User: The target is antibiotic biosynthesis monooxygenase from an unclassified Nocardioides, possibly one domain of it.

Target sequence: MLVVNRFRVSEHDVASFRARVEEAHALLAACAGYVEGTVGRNVDQPDLWLLTTRWANVGSYRRALSSYDVKLGAWELLGTALDEPSAYEVVEPGGELNEPLARET

Starting nanobody, numbered sequentially along the chain: EVQLVESGGGLVKPGGSLRLSCAASGFTVSDYIMAWFRQAPGKEREFVSKILNSGTIAYADSVKGRFTISRDNAKNSLYLQMNSLRAEDTAVYYCARFEDDGGQIRTIWGQGTLVTVSS

In silico complex, binder last:
């Protein structure tokens, strides 16, 4: 399970954003099922940043998001991400794709 | 339609008090994490206070002991009582609703209400 959150960050806000995203990342990294993650900045558009995290499965990611520490310390940062789909299945070379089920909403 | 409408901002002297209100429509405030943020000119929005759907409350260190968040479920509203106001509290204050939408945290913002603390 791969999660990508992208952020628009003005030059004035870079230092504070770095501190906030590092804290949010640390809280996520302490959760069960976390595998790895990276903070990046776009090389051509330096106001475009990302946090990518990898998880054992969707369930572990969902439980991490609903945990007390993550709600308290990370939702404010994550809620400032660009409004776009963030959750991806990992696609391996030659691997089969999961059949998507219709989501009830 | 989901909407948040802030009110109660104004001009106040240092040491004074203001009470901000956030009227919510289109959803029930107690079902969501609700928060107050503020934005001073030339700065990013900064966290002020939040109340989790469980009722657990958190404050930024800079406002602890001076500000109190509350909600009134009968009026479907969020409040921020601001006491002992300082010049550095001058900002536009925003009400926010957070939700987990399929693993993506989404935020709905109000339009903001201006608080000016000036002698």

Expert: All structures and effects on binding here are computed, not measured.

User: Is the binder mutation pair N53T and F98V favourable or unfavourable for binding?

Expert: Unfavourable, as predicted. In the starting binder, Asn53 in CDR2 only grazes target Lys71, while Phe98 in CDR3 rests against target Trp75 and Glu76. Valine may be too short to fill that space, but the candidate cannot be placed reliably, and either mutation could be responsible.

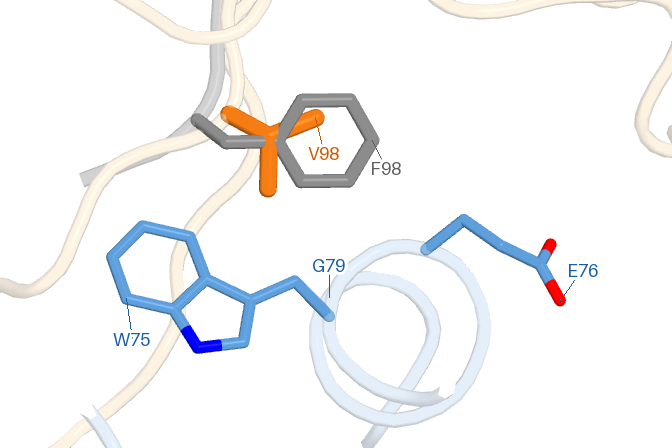
F98V beside target Trp75 and Glu76, with the old side chain gray, the new one orange and target residues blue. Dashes in these pictures mark polar contacts in a single prediction; the text goes by what most predictions agree on, which may be fewer bonds.

User: Would D100I be preferred over the starting design?

Expert: No, the start is predicted to bind far better. Asp100 in CDR3 lies against target Trp75. Isoleucine might seem a natural partner for that ring, yet no dependable complex emerges, and the contacts do not explain why.

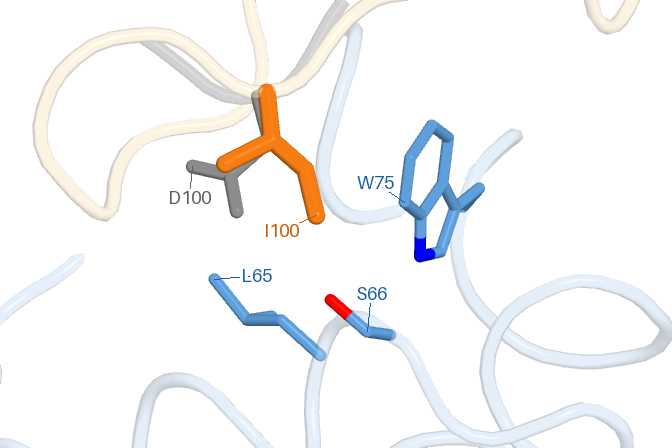
D100I near target Leu65, Ser66 and Trp75.

User: Could A58I with Q104Y boost binding?

Expert: No, predicted binding drops sharply, with no clear binding arrangement. Ala58 in CDR2 just brushes target Leu72, while Gln104 in CDR3 hydrogen-bonds to the backbone of target Leu82 and Glu84. A bulky tyrosine probably cannot reproduce the amide's bonds, though A58I may also contribute.

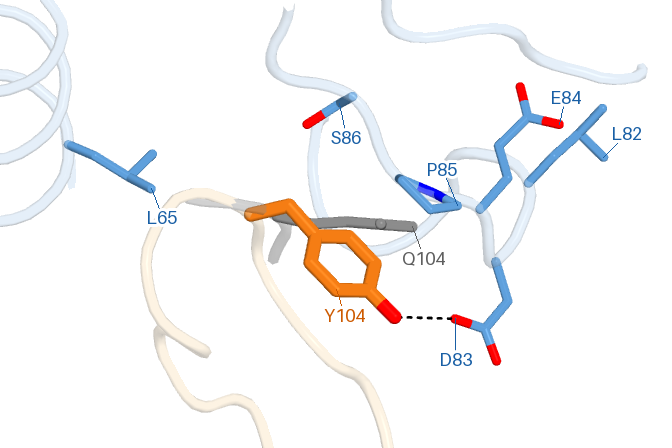
Q104Y alongside the target stretch from Leu82 to Ser86.

User: Good or bad for binding: N53D with F98L?

Expert: Good, by prediction, and both carry forward into the best design so far. Binder Asp53 turns a glancing contact with target Lys71 into a salt bridge. Binder Leu98 keeps the packing against target Trp75 but leaves Glu76. Charge pairing plausibly helps, although neither mutation is tested alone.

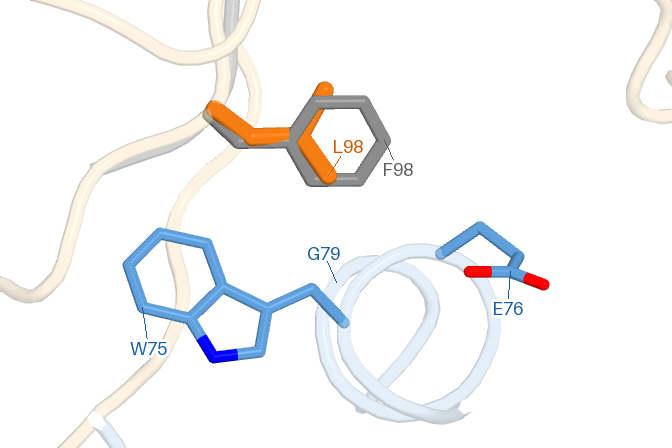
F98L near target Trp75, Glu76 and Gly79.

User: Would T56I with R106N compromise the binder's hold?

Expert: Unlikely; the modelled hold stays about the same, and neither is kept. Position 56 in CDR2 meets target Tyr68 with either side chain. In CDR3, Asn106 gives up arginine's salt bridge to target Asp83, and hydrogen bonds to target Arg62 and Leu82 also disappear. That bridge may therefore be dispensable.

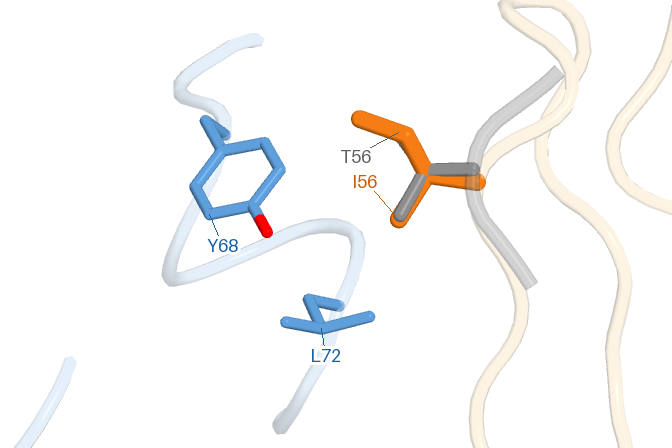
T56I beside target Tyr68 and Leu72.

User: Is K50R with L98E favourable or unfavourable?

Expert: Strongly unfavourable in the prediction, which finds no trustworthy placement. Lys50 in CDR2 had bonded to the backbone of target Lys71 and Leu72 and formed a salt bridge with Glu76. Arginine keeps the charge but may not fit that geometry, while binder Glu98 would put a charge where leucine meets target Trp75.

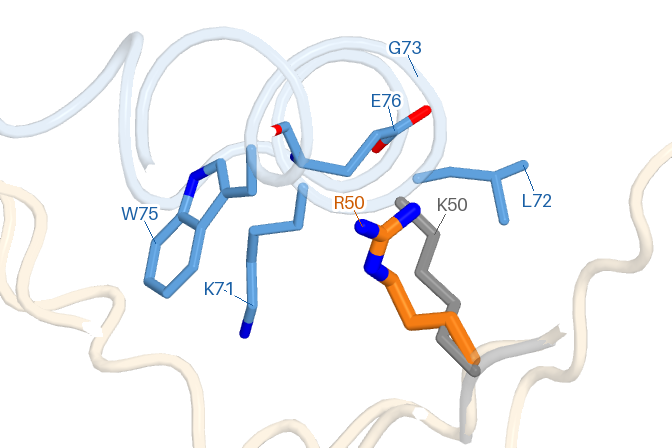
K50R laid onto the earlier design's pose, with target Lys71, Leu72 and Glu76.

User: Would a candidate with L98V and I105V be preferred over the best design so far?

Expert: No, it is expected to bind less well. Binder Val98 still touches target Trp75, and Val105 in CDR3 retains isoleucine's target partners: Leu65, Trp75, Leu78 and Gly79. The shorter side chains may fill this hydrophobic patch less snugly. Binder Gln104 also loses its bond to target Leu82.

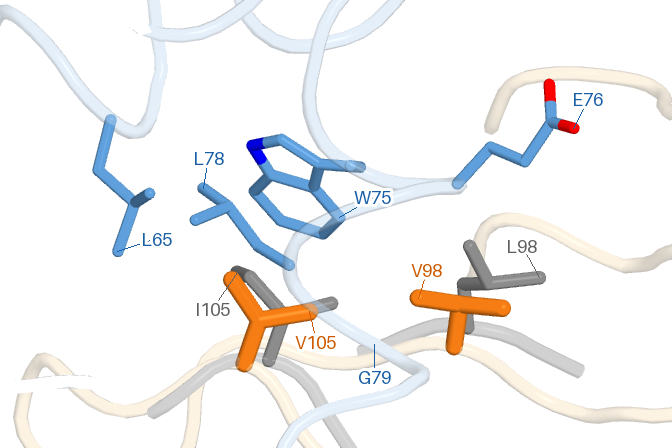
L98V and I105V with target Leu65, Trp75 and Leu78.

User: Could K50Y with I105Q strengthen binding?

Expert: No, computed binding is much weaker, and the binder's position becomes uncertain. Tyrosine cannot replace lysine's salt bridge to target Glu76, and glutamine brings a polar amide to the hydrophobic patch that binder Ile105 occupies. Either could account for the drop.

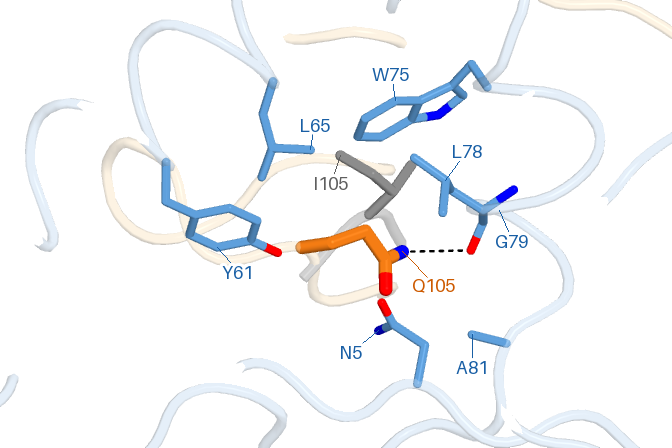
I105Q among target Leu65, Trp75, Leu78 and Gly79.

User: Good or bad for binding: G103L with T107A?

Expert: Good, according to the prediction, so both CDR3 mutations are kept. Leu103 preserves glycine's backbone hydrogen bond to target Tyr61 and also reaches target Ala87. Ala107 replaces threonine's hydrogen bond to target Gly79 with simple packing. Elsewhere, contacts form with target Thr80, Leu65 and Ser86 and lapse with Tyr68 and Leu82, so the gain may reflect a broader resettling.

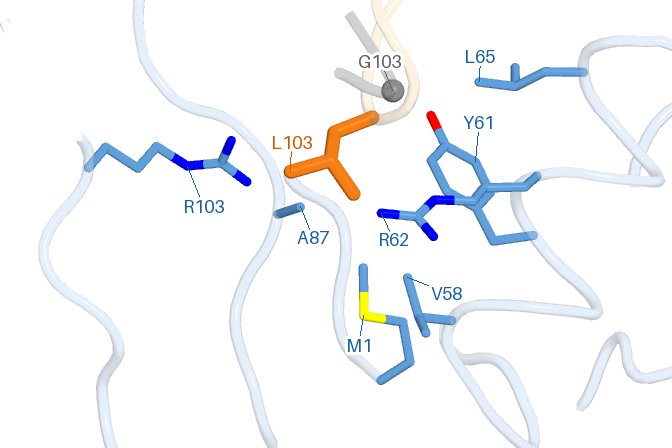
G103L near target Tyr61, Arg62 and Ala87.

User: Would L103N loosen the binder's grip?

Expert: Unlikely; the predicted grip is about level, and Leu103 stays. Asparagine keeps the contacts with target Tyr61 and Ala87 and adds a hydrogen bond to Arg62, with no net benefit. This position apparently does not require a hydrophobic side chain.

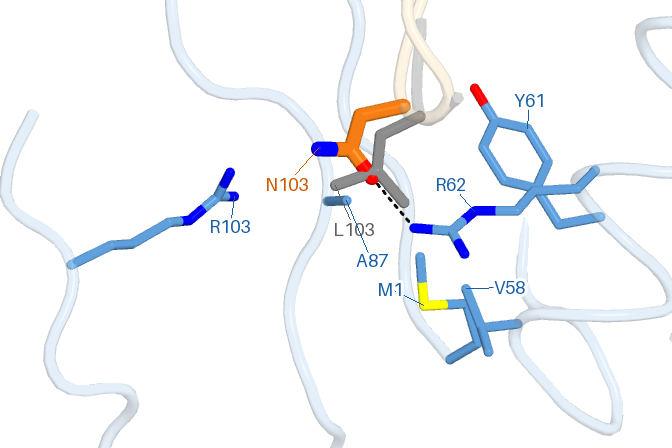
L103N with target Tyr61, Arg62 and Ala87.

User: Is I105H favourable or unfavourable?

Expert: Very unfavourable, as modelled, with no reliable docking arrangement. This single mutation isolates binder Ile105. A flat, polar imidazole probably suits the patch around target Leu65, Trp75 and Leu78 poorly, consistent with the earlier glutamine candidate.

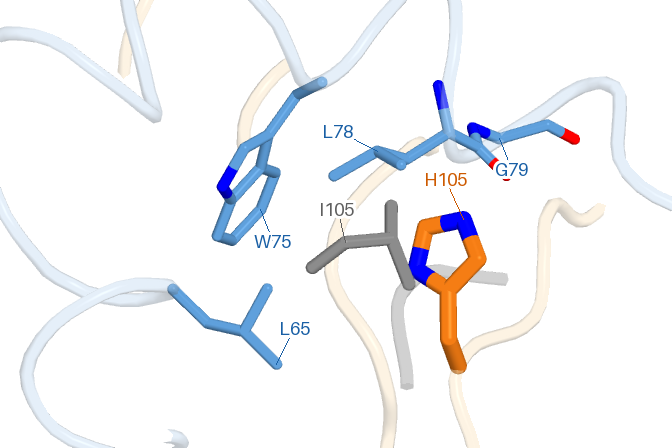
I105H laid onto the earlier design's pose, with target Leu65, Trp75, Leu78 and Gly79.

User: Would L98E with A107S be preferred for engaging the target?

Expert: No, the best design so far is predicted to bind better. Binder Glu98 still lies against target Trp75, but its charge may be unwelcome near target Glu76. Binder Ser107 loses alanine's contact with target Gly79. Framework contacts with target Asp13, Glu76 and Thr80 also go, although binder Thr56 picks up target Leu72.

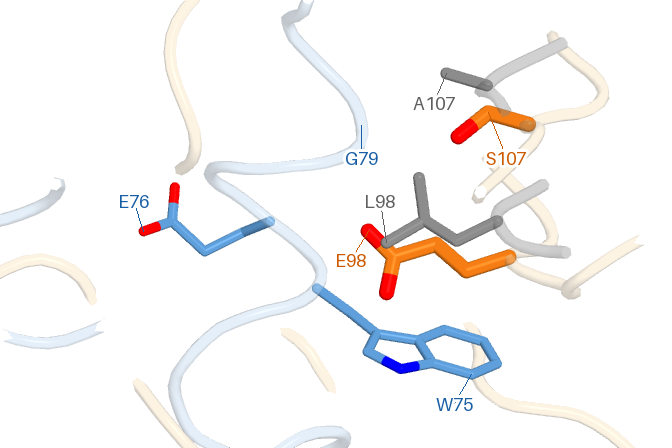
L98E and A107S near target Trp75, Glu76 and Gly79.

User: Could L98M improve affinity?

Expert: No, predicted affinity falls. Methionine meets target Trp75 as leucine does, and hydrogen bonds even appear elsewhere, to target Tyr68 and Arg103. The contacts do not explain the loss; leucine's branched shape may simply fit better.

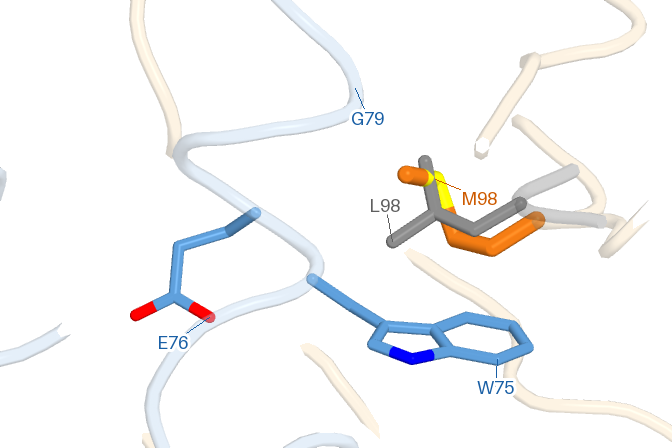
L98M beside target Trp75, Glu76 and Gly79.

User: Good or bad for binding: K50R with L98Y?

Expert: Very bad, by prediction. Binder Arg50 keeps the bond to the backbone of target Leu72 but loses the Lys71 bond and the Glu76 salt bridge. Binder Tyr98 touches target Glu76 as well as Trp75, while contacts with target Asp13, Leu65 and Thr80 drop away elsewhere. The missing bridge is a plausible cause, though tyrosine's bulk may matter too.

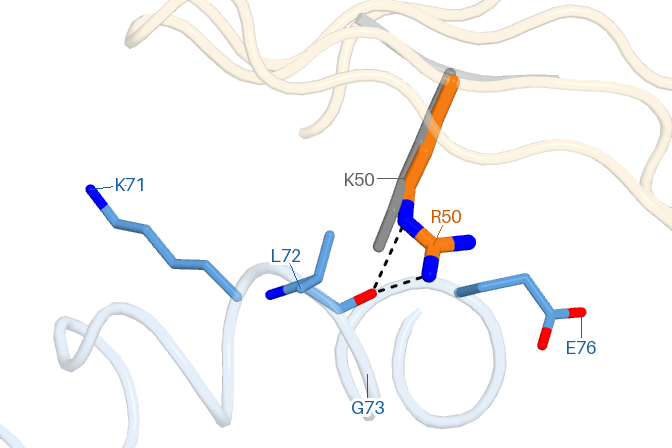
K50R with target Lys71, Leu72, Gly73 and Glu76.

User: Would K50H with R106Y compromise the hold?

Expert: Yes, the computed hold weakens greatly. Binder His50 merely rests against target Leu72, and binder Tyr106 hardly reaches target Gly79. The salt bridges to target Glu76 and Asp83 are both gone. Since an earlier candidate tolerates losing the Asp83 bridge, suspicion falls mainly on position 50.

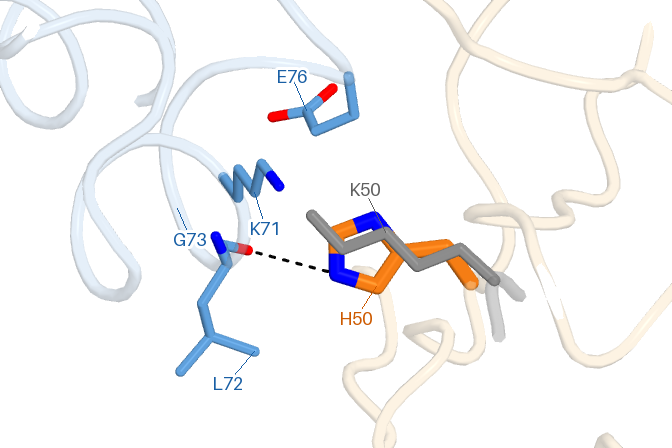
K50H near target Lys71, Leu72 and Glu76.

User: Is I33Y favourable or unfavourable?

Expert: Favourable in the prediction, and it is kept. Tyr33 in CDR1 retains isoleucine's packing against target Lys71 and Trp75 and adds a hydrogen bond to Glu76. A ring tipped with a hydroxyl seems to suit this mixed surface, even though binder Lys50 gives up its bond to target Lys71 and its packing against Leu72.

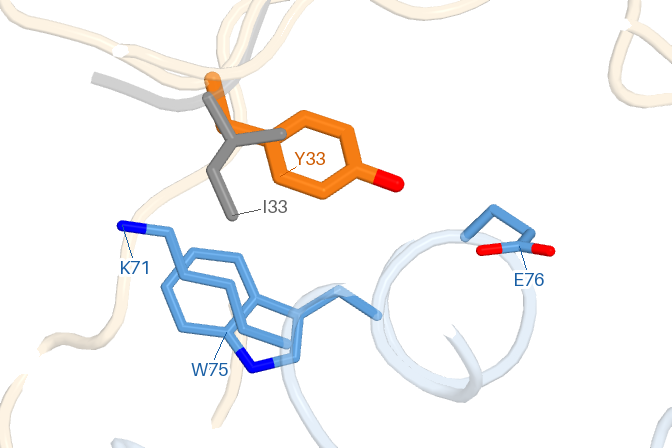
I33Y beside target Lys71, Trp75 and Glu76.

User: Which design is best overall, and what does this target want from a binder?

Expert: The best carries I33Y, N53D, F98L, G103L and T107A. It is predicted to bind far better than the start, with moderate confidence in the modelled interface.

Its sequence: EVQLVESGGGLVKPGGSLRLSCAASGFTVSDYYMAWFRQAPGKEREFVSKILDSGTIAYADSVKGRFTISRDNAKNSLYLQMNSLRAEDTAVYYCARLEDDGLQIRAIWGQGTLVTVSS

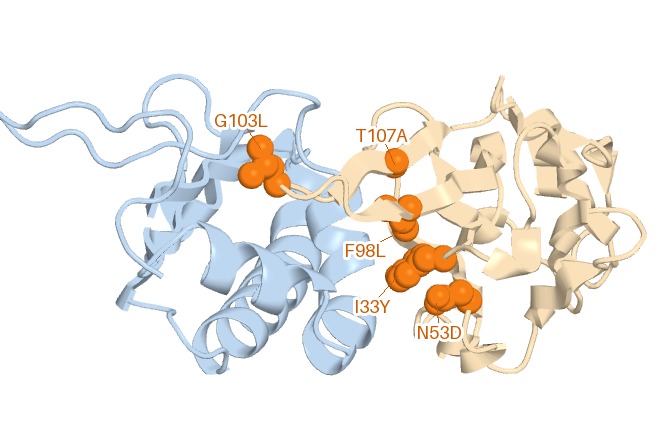
The whole final complex, with the target pale blue, the binder pale orange and side chains that differ from the start as orange spheres.

The predictions favour aliphatic packing around target Trp75, with isoleucine at binder position 105 and leucine at 98. Beside that patch, they favour polar partners for the target's charges: binder Lys50 and Tyr33 for Glu76, and probably Asp53 for Lys71. They also favour keeping binder Asp100, and probably Gln104 for its bonds to the target backbone. The evidence for positions 50, 53 and 104 comes only from paired mutations.

Binder position 103 accepts leucine or asparagine, and the salt bridge from Arg106 appears optional. The changes to avoid, on these predictions, are polar or shorter side chains at 105, isoleucine at 100, replacing Lys50, and trading Leu98 for methionine or, less certainly, valine, glutamate or tyrosine.